Nanobody variants against a DUF1840 domain-containing protein

The target is a DUF1840 domain-containing protein from Burkholderiales. Its site is mostly helical, with a patch of aliphatic side chains among histidines, glutamates and a lysine.

Target sequence: MLYRFKSQASADVVMLEPSARHLLEIIGKRPGAPGVITVDQMPAAISALEAAVASEAKMANHGNHDAHAVEDHDARAEQEHVSLHQRVTPLLHMLKESHGEGKDIVWGT

Starting nanobody (VHH): QLQLVESGGGLVQAGGSMRLSCAASRNVRSYDVGWHRQAPGKQRELVAKIWGRYTEYADSVKGRFTISRDNTKNTVYLQMNSLKVEDTAVYYCAAGDYSGEWDYWGQGTQVTVSS

Predicted starting complex, target first:
Amino acid sequence: MLYRFKSQASADVVMLEPSARHLLEIIGKRPGAPGVITVDQMPAAISALEAAVASEAKMANHGNHDAHAVEDHDARAEQEHVSLHQRVTPLLHMLKESHGEGKDIVWGT
Amino acid sequence: QLQLVESGGGLVQAGGSMRLSCAASRNVRSYDVGWHRQAPGKQRELVAKIWGRYTEYADSVKGRFTISRDNTKNTVYLQMNSLKVEDTAVYYCAAGDYSGEWDYWGQGTQVTVSS
Repeated sequence: MLYRFKSQASADVVMLEPSARHLLEIIGKRPGAPGVITVDQMPAAISALEAAVASEAKMANHGNHDAHAVEDHDARAEQEHVSLHQRVTPLLHMLKESHGEGKDIVWGT
Repeated sequence: QLQLVESGGGLVQAGGSMRLSCAASRNVRSYDVGWHRQAPGKQRELVAKIWGRYTEYADSVKGRFTISRDNTKNTVYLQMNSLKVEDTAVYYCAAGDYSGEWDYWGQGTQVTVSS
């Protein structure tokens, strides 16, 4: 249920598996397996996360108007999720700290 | 909650050098930290920024200015070499969580370059 991202440069970042899978997909990492973000990969990972946060308003506005008429239960379940902006910030901080200290980020170990 | 205090400004002759300091109230390892400047009658502009080991400079200062950070002192520096009269401005230190989002600002330090 929980993912734990670890770096020697910072405290662990812990999040629920659906959120972690989403952020890993944004960065271009395979969810569901142990992995690493190397120091050299961190600028691209940061750029991808910041771009995804900037796109969130467009993604929210792209809602299907027909879906609004279908099921109230599905809409309520989605309203309980933390925004992408809020979910990204702890991992973004870990990336910047880890890049500065030259330490990789790992998970699944 | 993050407080930023600039120092090191003053009067310098063209061609001279000057080092600005930005003292932070706590570590800034997780932040973008940037030096901005505002000349009289002009808009504030980003001059240099740092996050992690990444640095970025405005075209007008590349090769003359260097941003650096000392994490043991919670301090970010701007080394300014080969100063020109057009570098005259109030220089501000700023920090933020995201690129282009500057949430915390210092009060500024005046740099005056005389010909």

The structures are modeled, and every effect on binding is a prediction drawn from them, not a measurement. Numbering runs sequentially along each chain and follows no antibody scheme.

At the start, the binder's CDR1 loop meets target Ala9, His93, Lys96, Glu97 and Glu101. CDR2 lies against target Pro43, Ile46, Lys96, His99 and Gly100, while CDR3 reaches target Glu50, Val53 and the helical face from His85 to Lys96. Each candidate is built on the reference, the best design so far, and compared with it.

Candidate 1. Predicted affinity for the target after Asp97Trp: sharply reduced. In the reference, binder Asp97 in CDR3 hydrogen-bonds to target His93 and, through its backbone, to target Lys96. The tryptophan variant has no reliable bound structure. A bulky indole probably fits poorly where a small carboxylate meets the histidine.

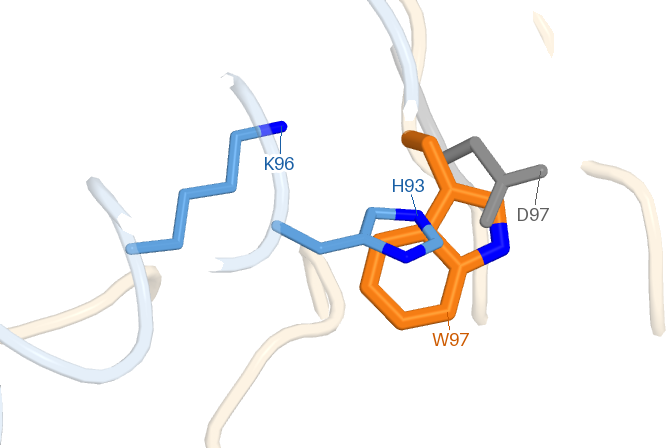
Asp97Trp overlaid on the reference pose near target His93 and Lys96, with the old side chain gray, the new one orange and target residues blue. Throughout, dashed lines are the polar contacts of just the one model drawn; only those that persist from model to model count as bonds in the text.

Candidate 2. With Ser30Phe/Asp32Leu/Gly52Leu, the binder is predicted to bind much less readily. In CDR1, Ser30 rests against target His93 and Glu97, and Asp32 forms a salt bridge with target Lys96. In CDR2, Gly52 grazes target Lys96, His99 and Gly100. The variant cannot be placed with confidence. Added bulk and the lost charge are both plausible causes, but this candidate does not separate them.

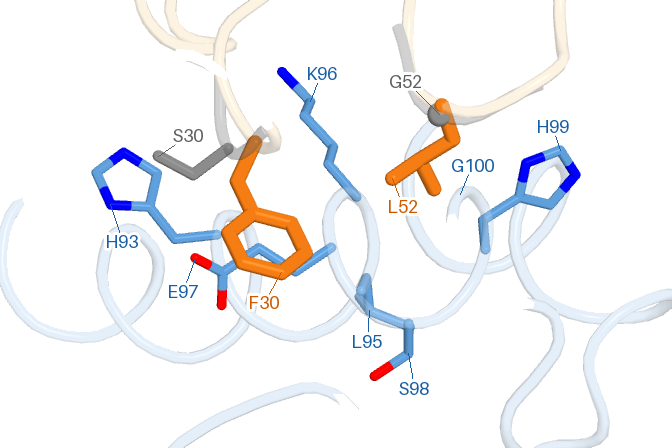
Ser30Phe and Gly52Leu overlaid on the reference pose, beside target His93 and Leu95 through Gly100.

Candidate 3. Here Arg29His greatly lowers modeled binding. Arg29 in CDR1 forms salt bridges with target Glu97 and Glu101, lies against the former, and hydrogen-bonds to the backbone of target Ala9. Histidine yields no dependable complex. Shorter and mostly neutral, it is unlikely to span these three partners or complement the two acids.

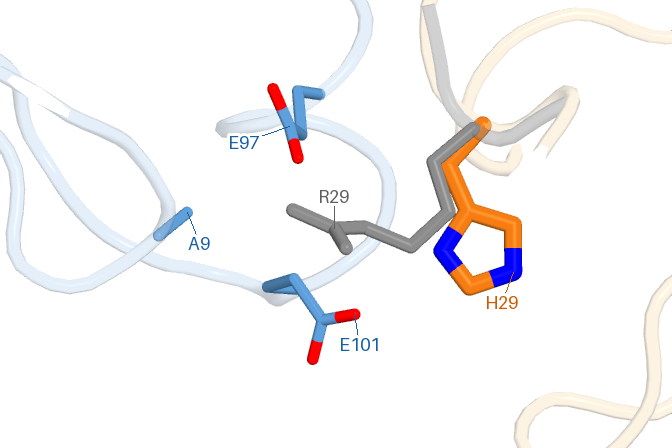
Arg29His with target Ala9, Glu97 and Glu101.

Candidate 4. Computed affinity after Gly52Phe: far lower. Binder Gly52 makes only glancing contact with target Lys96, His99 and Gly100, yet a phenyl ring here is enough to leave the binding mode uncertain. Sparse contact need not mean spare room: glycine may permit a close approach, or a CDR2 shape that larger residues disfavor.

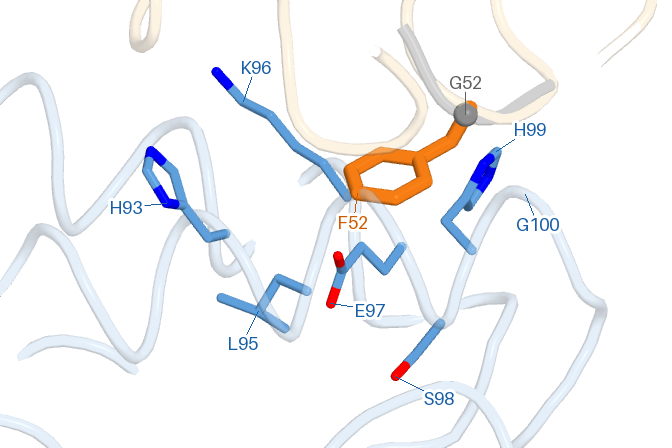
Gly52Phe superposed on the reference pose, among target residues including Lys96, His99 and Gly100.

Candidate 5. Carrying Ser30Asn/Arg53Tyr/Ser99Lys, the binder is expected to engage the target far less readily. In the reference, binder Ser30 touches target His93 and Glu97. Arg53 in CDR2 lies against target His99 and Gly100 and hydrogen-bonds to both, and the backbone of Ser99 in CDR3 bonds to target Glu50. With all three loops altered and no trustworthy pose, the loss cannot be assigned to one replacement.

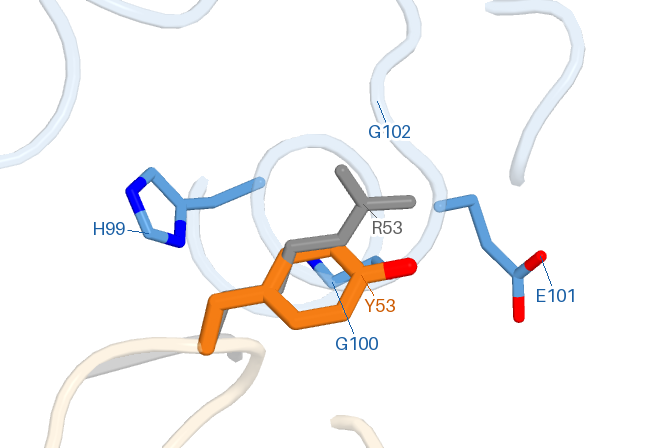
Arg53Tyr superposed on the reference pose, with target His99, Gly100, Glu101 and Gly102.

Candidate 6. Here Arg29Met/Asp97Glu/Ser99Leu cuts predicted binding severely. Methionine removes the charge that binder Arg29 offers target Glu97 and Glu101. Glutamate lengthens the acid facing target His93, and leucine adds a hydrophobic branch where the binder's backbone meets target Glu50. No convincing complex emerges, so the share of each replacement is unresolved.

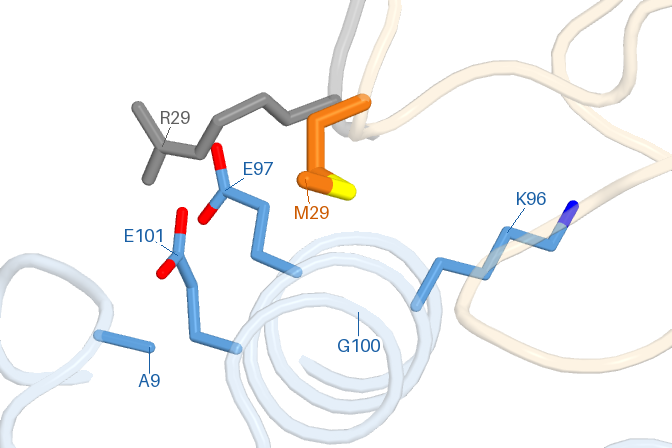
Arg29Met with target Ala9, Lys96, Glu97, Gly100 and Glu101.

Candidate 7. Modeled affinity after Ser30Lys: strongly reduced. Binder Ser30 sits against target His93 and Glu97, and the lysine variant finds no well-defined placement. Although lysine could in principle pair with that glutamate, the position appears too confined for a long side chain.

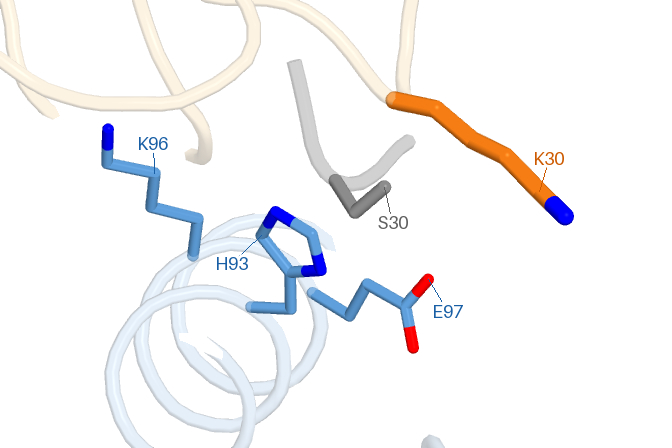
Ser30Lys with target His93, Lys96 and Glu97.

Candidate 8. With Tyr98Ser, the binder is predicted to hold the target much more weakly. Tyr98 in CDR3 nestles among target Glu50, Val53, His85, Val88 and Leu92, and hydrogen-bonds to target Thr89 and the His85 backbone. Serine keeps a hydroxyl but gives no reliable pose, probably because it leaves this largely nonpolar pocket unfilled.

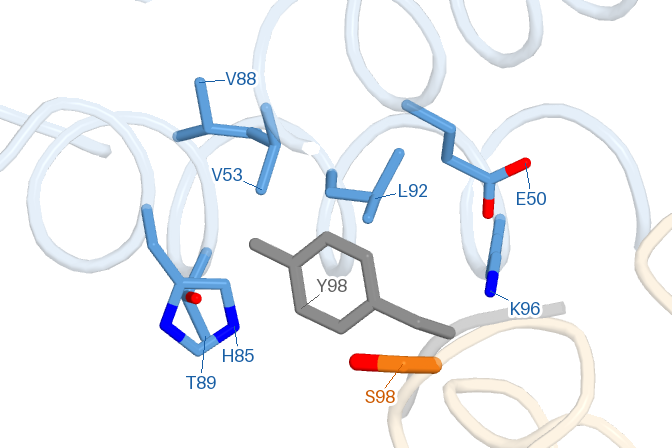
Tyr98Ser among target residues including Glu50, Val53, His85, Val88, Thr89 and Leu92.

Candidate 9. Here Tyr98Phe greatly raises predicted binding. Phenylalanine keeps the packing against target Glu50, Val53, His85, Val88 and Leu92 while giving up both hydrogen bonds. The ring seems to be what matters, and the tyrosine hydroxyl may cost more in crowding or lost hydration than its bonds return. Phe98 is carried forward in the new reference.

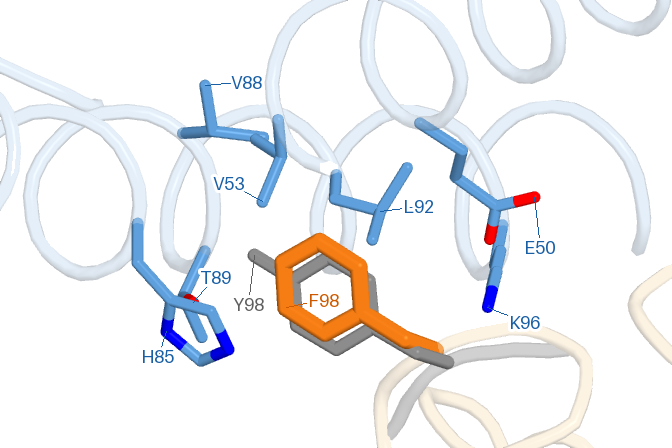
Tyr98Phe among target residues including Glu50, Val53, His85, Val88, Thr89 and Leu92.

Candidate 10. Expected affinity after Arg53His: much reduced. Like arginine, binder His53 lies against target His99 and Gly100 and bonds to the former through its backbone. It even makes a hydrogen bond to the target Gly100 backbone that the current reference lacks, so the contacts do not explain the drop. Losing a positive charge near an acidic surface is one possibility.

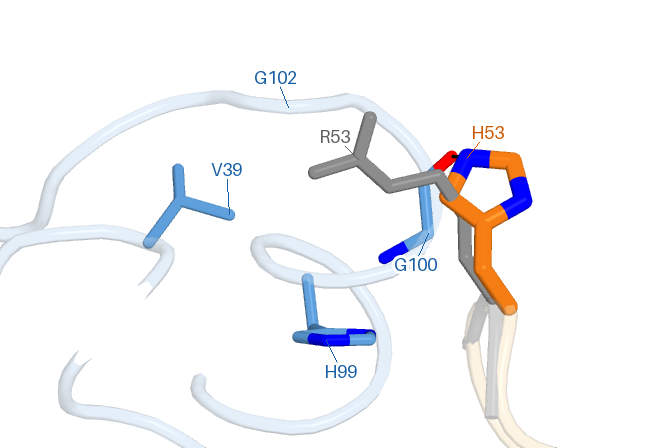
Arg53His with target Val39, His99, Gly100 and Gly102.

Candidate 11. With Tyr54Val, the binder is computed to bind more readily. Both tyrosine and valine at this CDR2 position only brush target His99, which offers no explanation for the gain. The smaller, branched residue might favor a suitable loop shape. Val54 joins Phe98 in the reference.

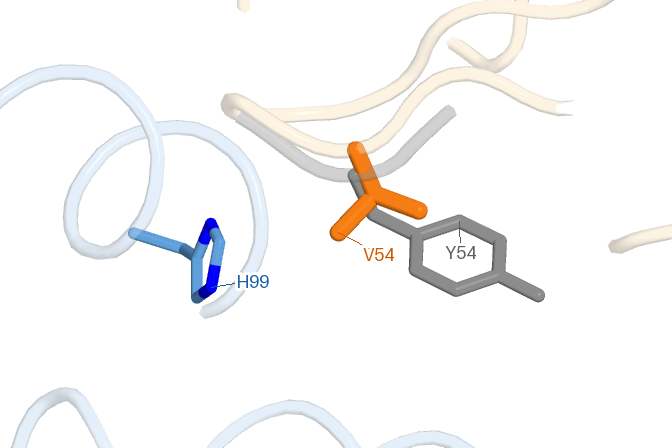
Tyr54Val beside target His99.

Candidate 12. Here Ser30Thr/Gly52Trp/Glu101Thr steeply lowers modeled binding. Binder position 30 gains a methyl group beside target His93 and Glu97, and binder Gly52 gives way to a large indole. The binder's own Glu101, a CDR3 residue that hydrogen-bonds to target His85, is replaced too. The new contacts cannot be read with confidence. Tryptophan is a reasonable suspect given candidate 4, but its effect is not isolated.

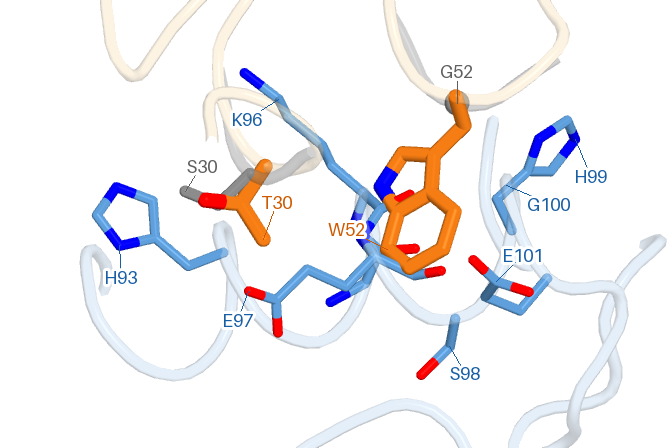
Ser30Thr and Gly52Trp overlaid on the reference pose, beside target His93 and Leu95 through Glu101.

Candidate 13. Predicted affinity after Asp97Glu/Phe98His/Gly100Asp: improved. Binder Glu97 keeps the aspartate's bonds to target His93 and Lys96 and its contact with target Thr89, and now also leans on that histidine. Binder His98 loses the phenyl ring's contacts with target Val53 and Val88 but stays against target Glu50, His85 and Leu92. It adds hydrogen bonds to target Glu50, Thr89 and the His85 backbone. Binder Asp100, like the glycine before it, has no lasting contact.

Elsewhere, binder Ser30 gains side-chain and backbone hydrogen bonds to target His93, and binder Ser99 settles against target Glu50. A compact imidazole may satisfy the pocket's polar groups without tyrosine's length, although no single replacement can take the credit. All three enter the reference. Asp97Glu, also part of candidate 6, is at least tolerated in this setting.

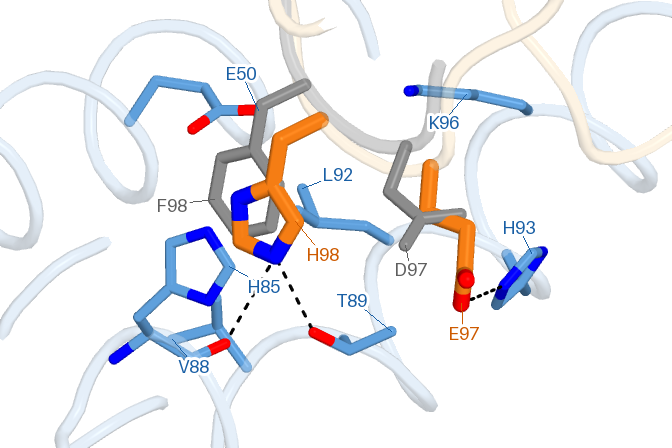
Phe98His and Asp97Glu with target Glu50, His85, Val88, Thr89, Leu92, His93 and Lys96.

Candidate 14. Bearing Gly52Gln, the binder is expected to bind far less readily. Where binder Gly52 skims target Lys96, His99 and Gly100, glutamine leaves no credible bound arrangement. A flexible polar side chain thus fares like phenylalanine, which suggests a limit set by space or backbone geometry.

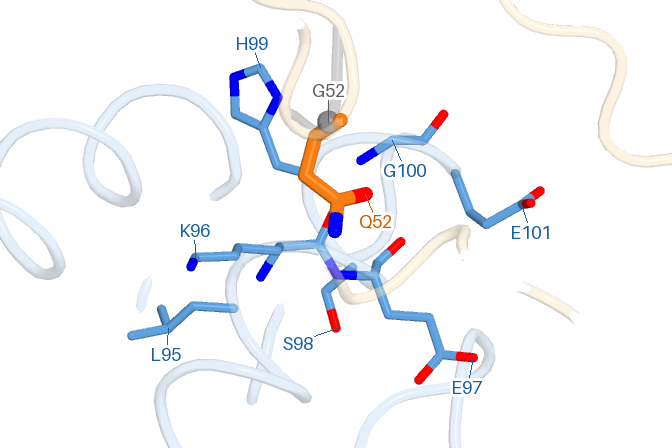
Gly52Gln superposed on the reference pose, alongside target Leu95 through Glu101.

Candidate 15. Here Arg29Met lowers computed binding. Methionine lies against target Glu97, Gly100 and Glu101, but lacks arginine's two salt bridges and its bond to the target Ala9 backbone. Target His93 also loses its hydrogen bonds with binder Ser30 and its contact with binder Tyr31. Arginine's polar grip appears to help seat the rest of CDR1, which packing alone does less well.

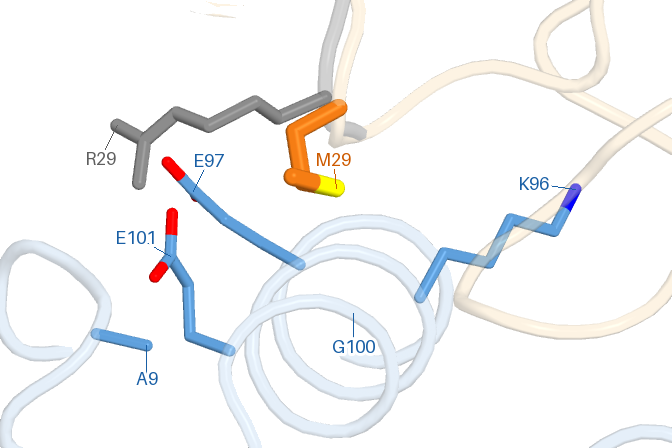
Arg29Met beside target Ala9, Lys96, Glu97, Gly100 and Glu101.

Candidate 16. Modeled affinity after Ser30Thr: reduced. Threonine still touches target His93 and Glu97, but both of serine's hydrogen bonds to that histidine disappear, as does its contact with binder Tyr31. One extra methyl group may be enough to shift the loop, in keeping with the larger loss for lysine.

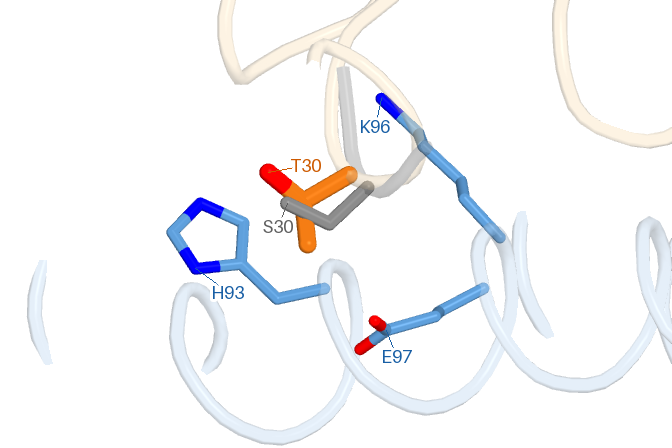
Ser30Thr with target His93, Lys96 and Glu97.

The best design overall is candidate 13, which carries Tyr54Val/Asp97Glu/Tyr98His/Gly100Asp relative to the start. It is predicted to bind far better than the starting nanobody, and its interface is modeled with confidence.

Final sequence: QLQLVESGGGLVQAGGSMRLSCAASRNVRSYDVGWHRQAPGKQRELVAKIWGRVTEYADSVKGRFTISRDNTKNTVYLQMNSLKVEDTAVYYCAAGEHSDEWDYWGQGTQVTVSS

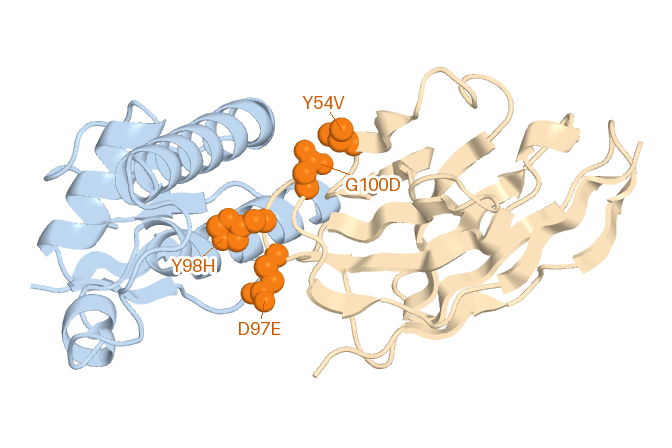
The whole final complex, with the target pale blue, the binder pale orange and side chains that differ from the start as orange spheres.

In the binder's CDR1, the predictions favor Arg29 against target Glu97 and Glu101, and a small Ser30 bonded to target His93. In CDR2 they favor Gly52, arginine over histidine at 53, and valine over tyrosine at 54. The final interface also retains binder Asp32, paired with target Lys96, and binder Trp51, against target Pro43, Ile46, Lys96 and His99, though neither is tested alone.

In CDR3 they favor a compact aromatic ring at 98: phenylalanine, or histidine together with binder Glu97 and Asp100. They also favor an acid at binder position 97, facing target His93, while binder Ser99 and Glu101 supply hydrogen bonds to target Glu50 and His85 respectively. The binder changes they argue against are enlarging position 30 or 52, putting tryptophan at 97, removing the ring at 98, and giving up the arginine at 29 or 53.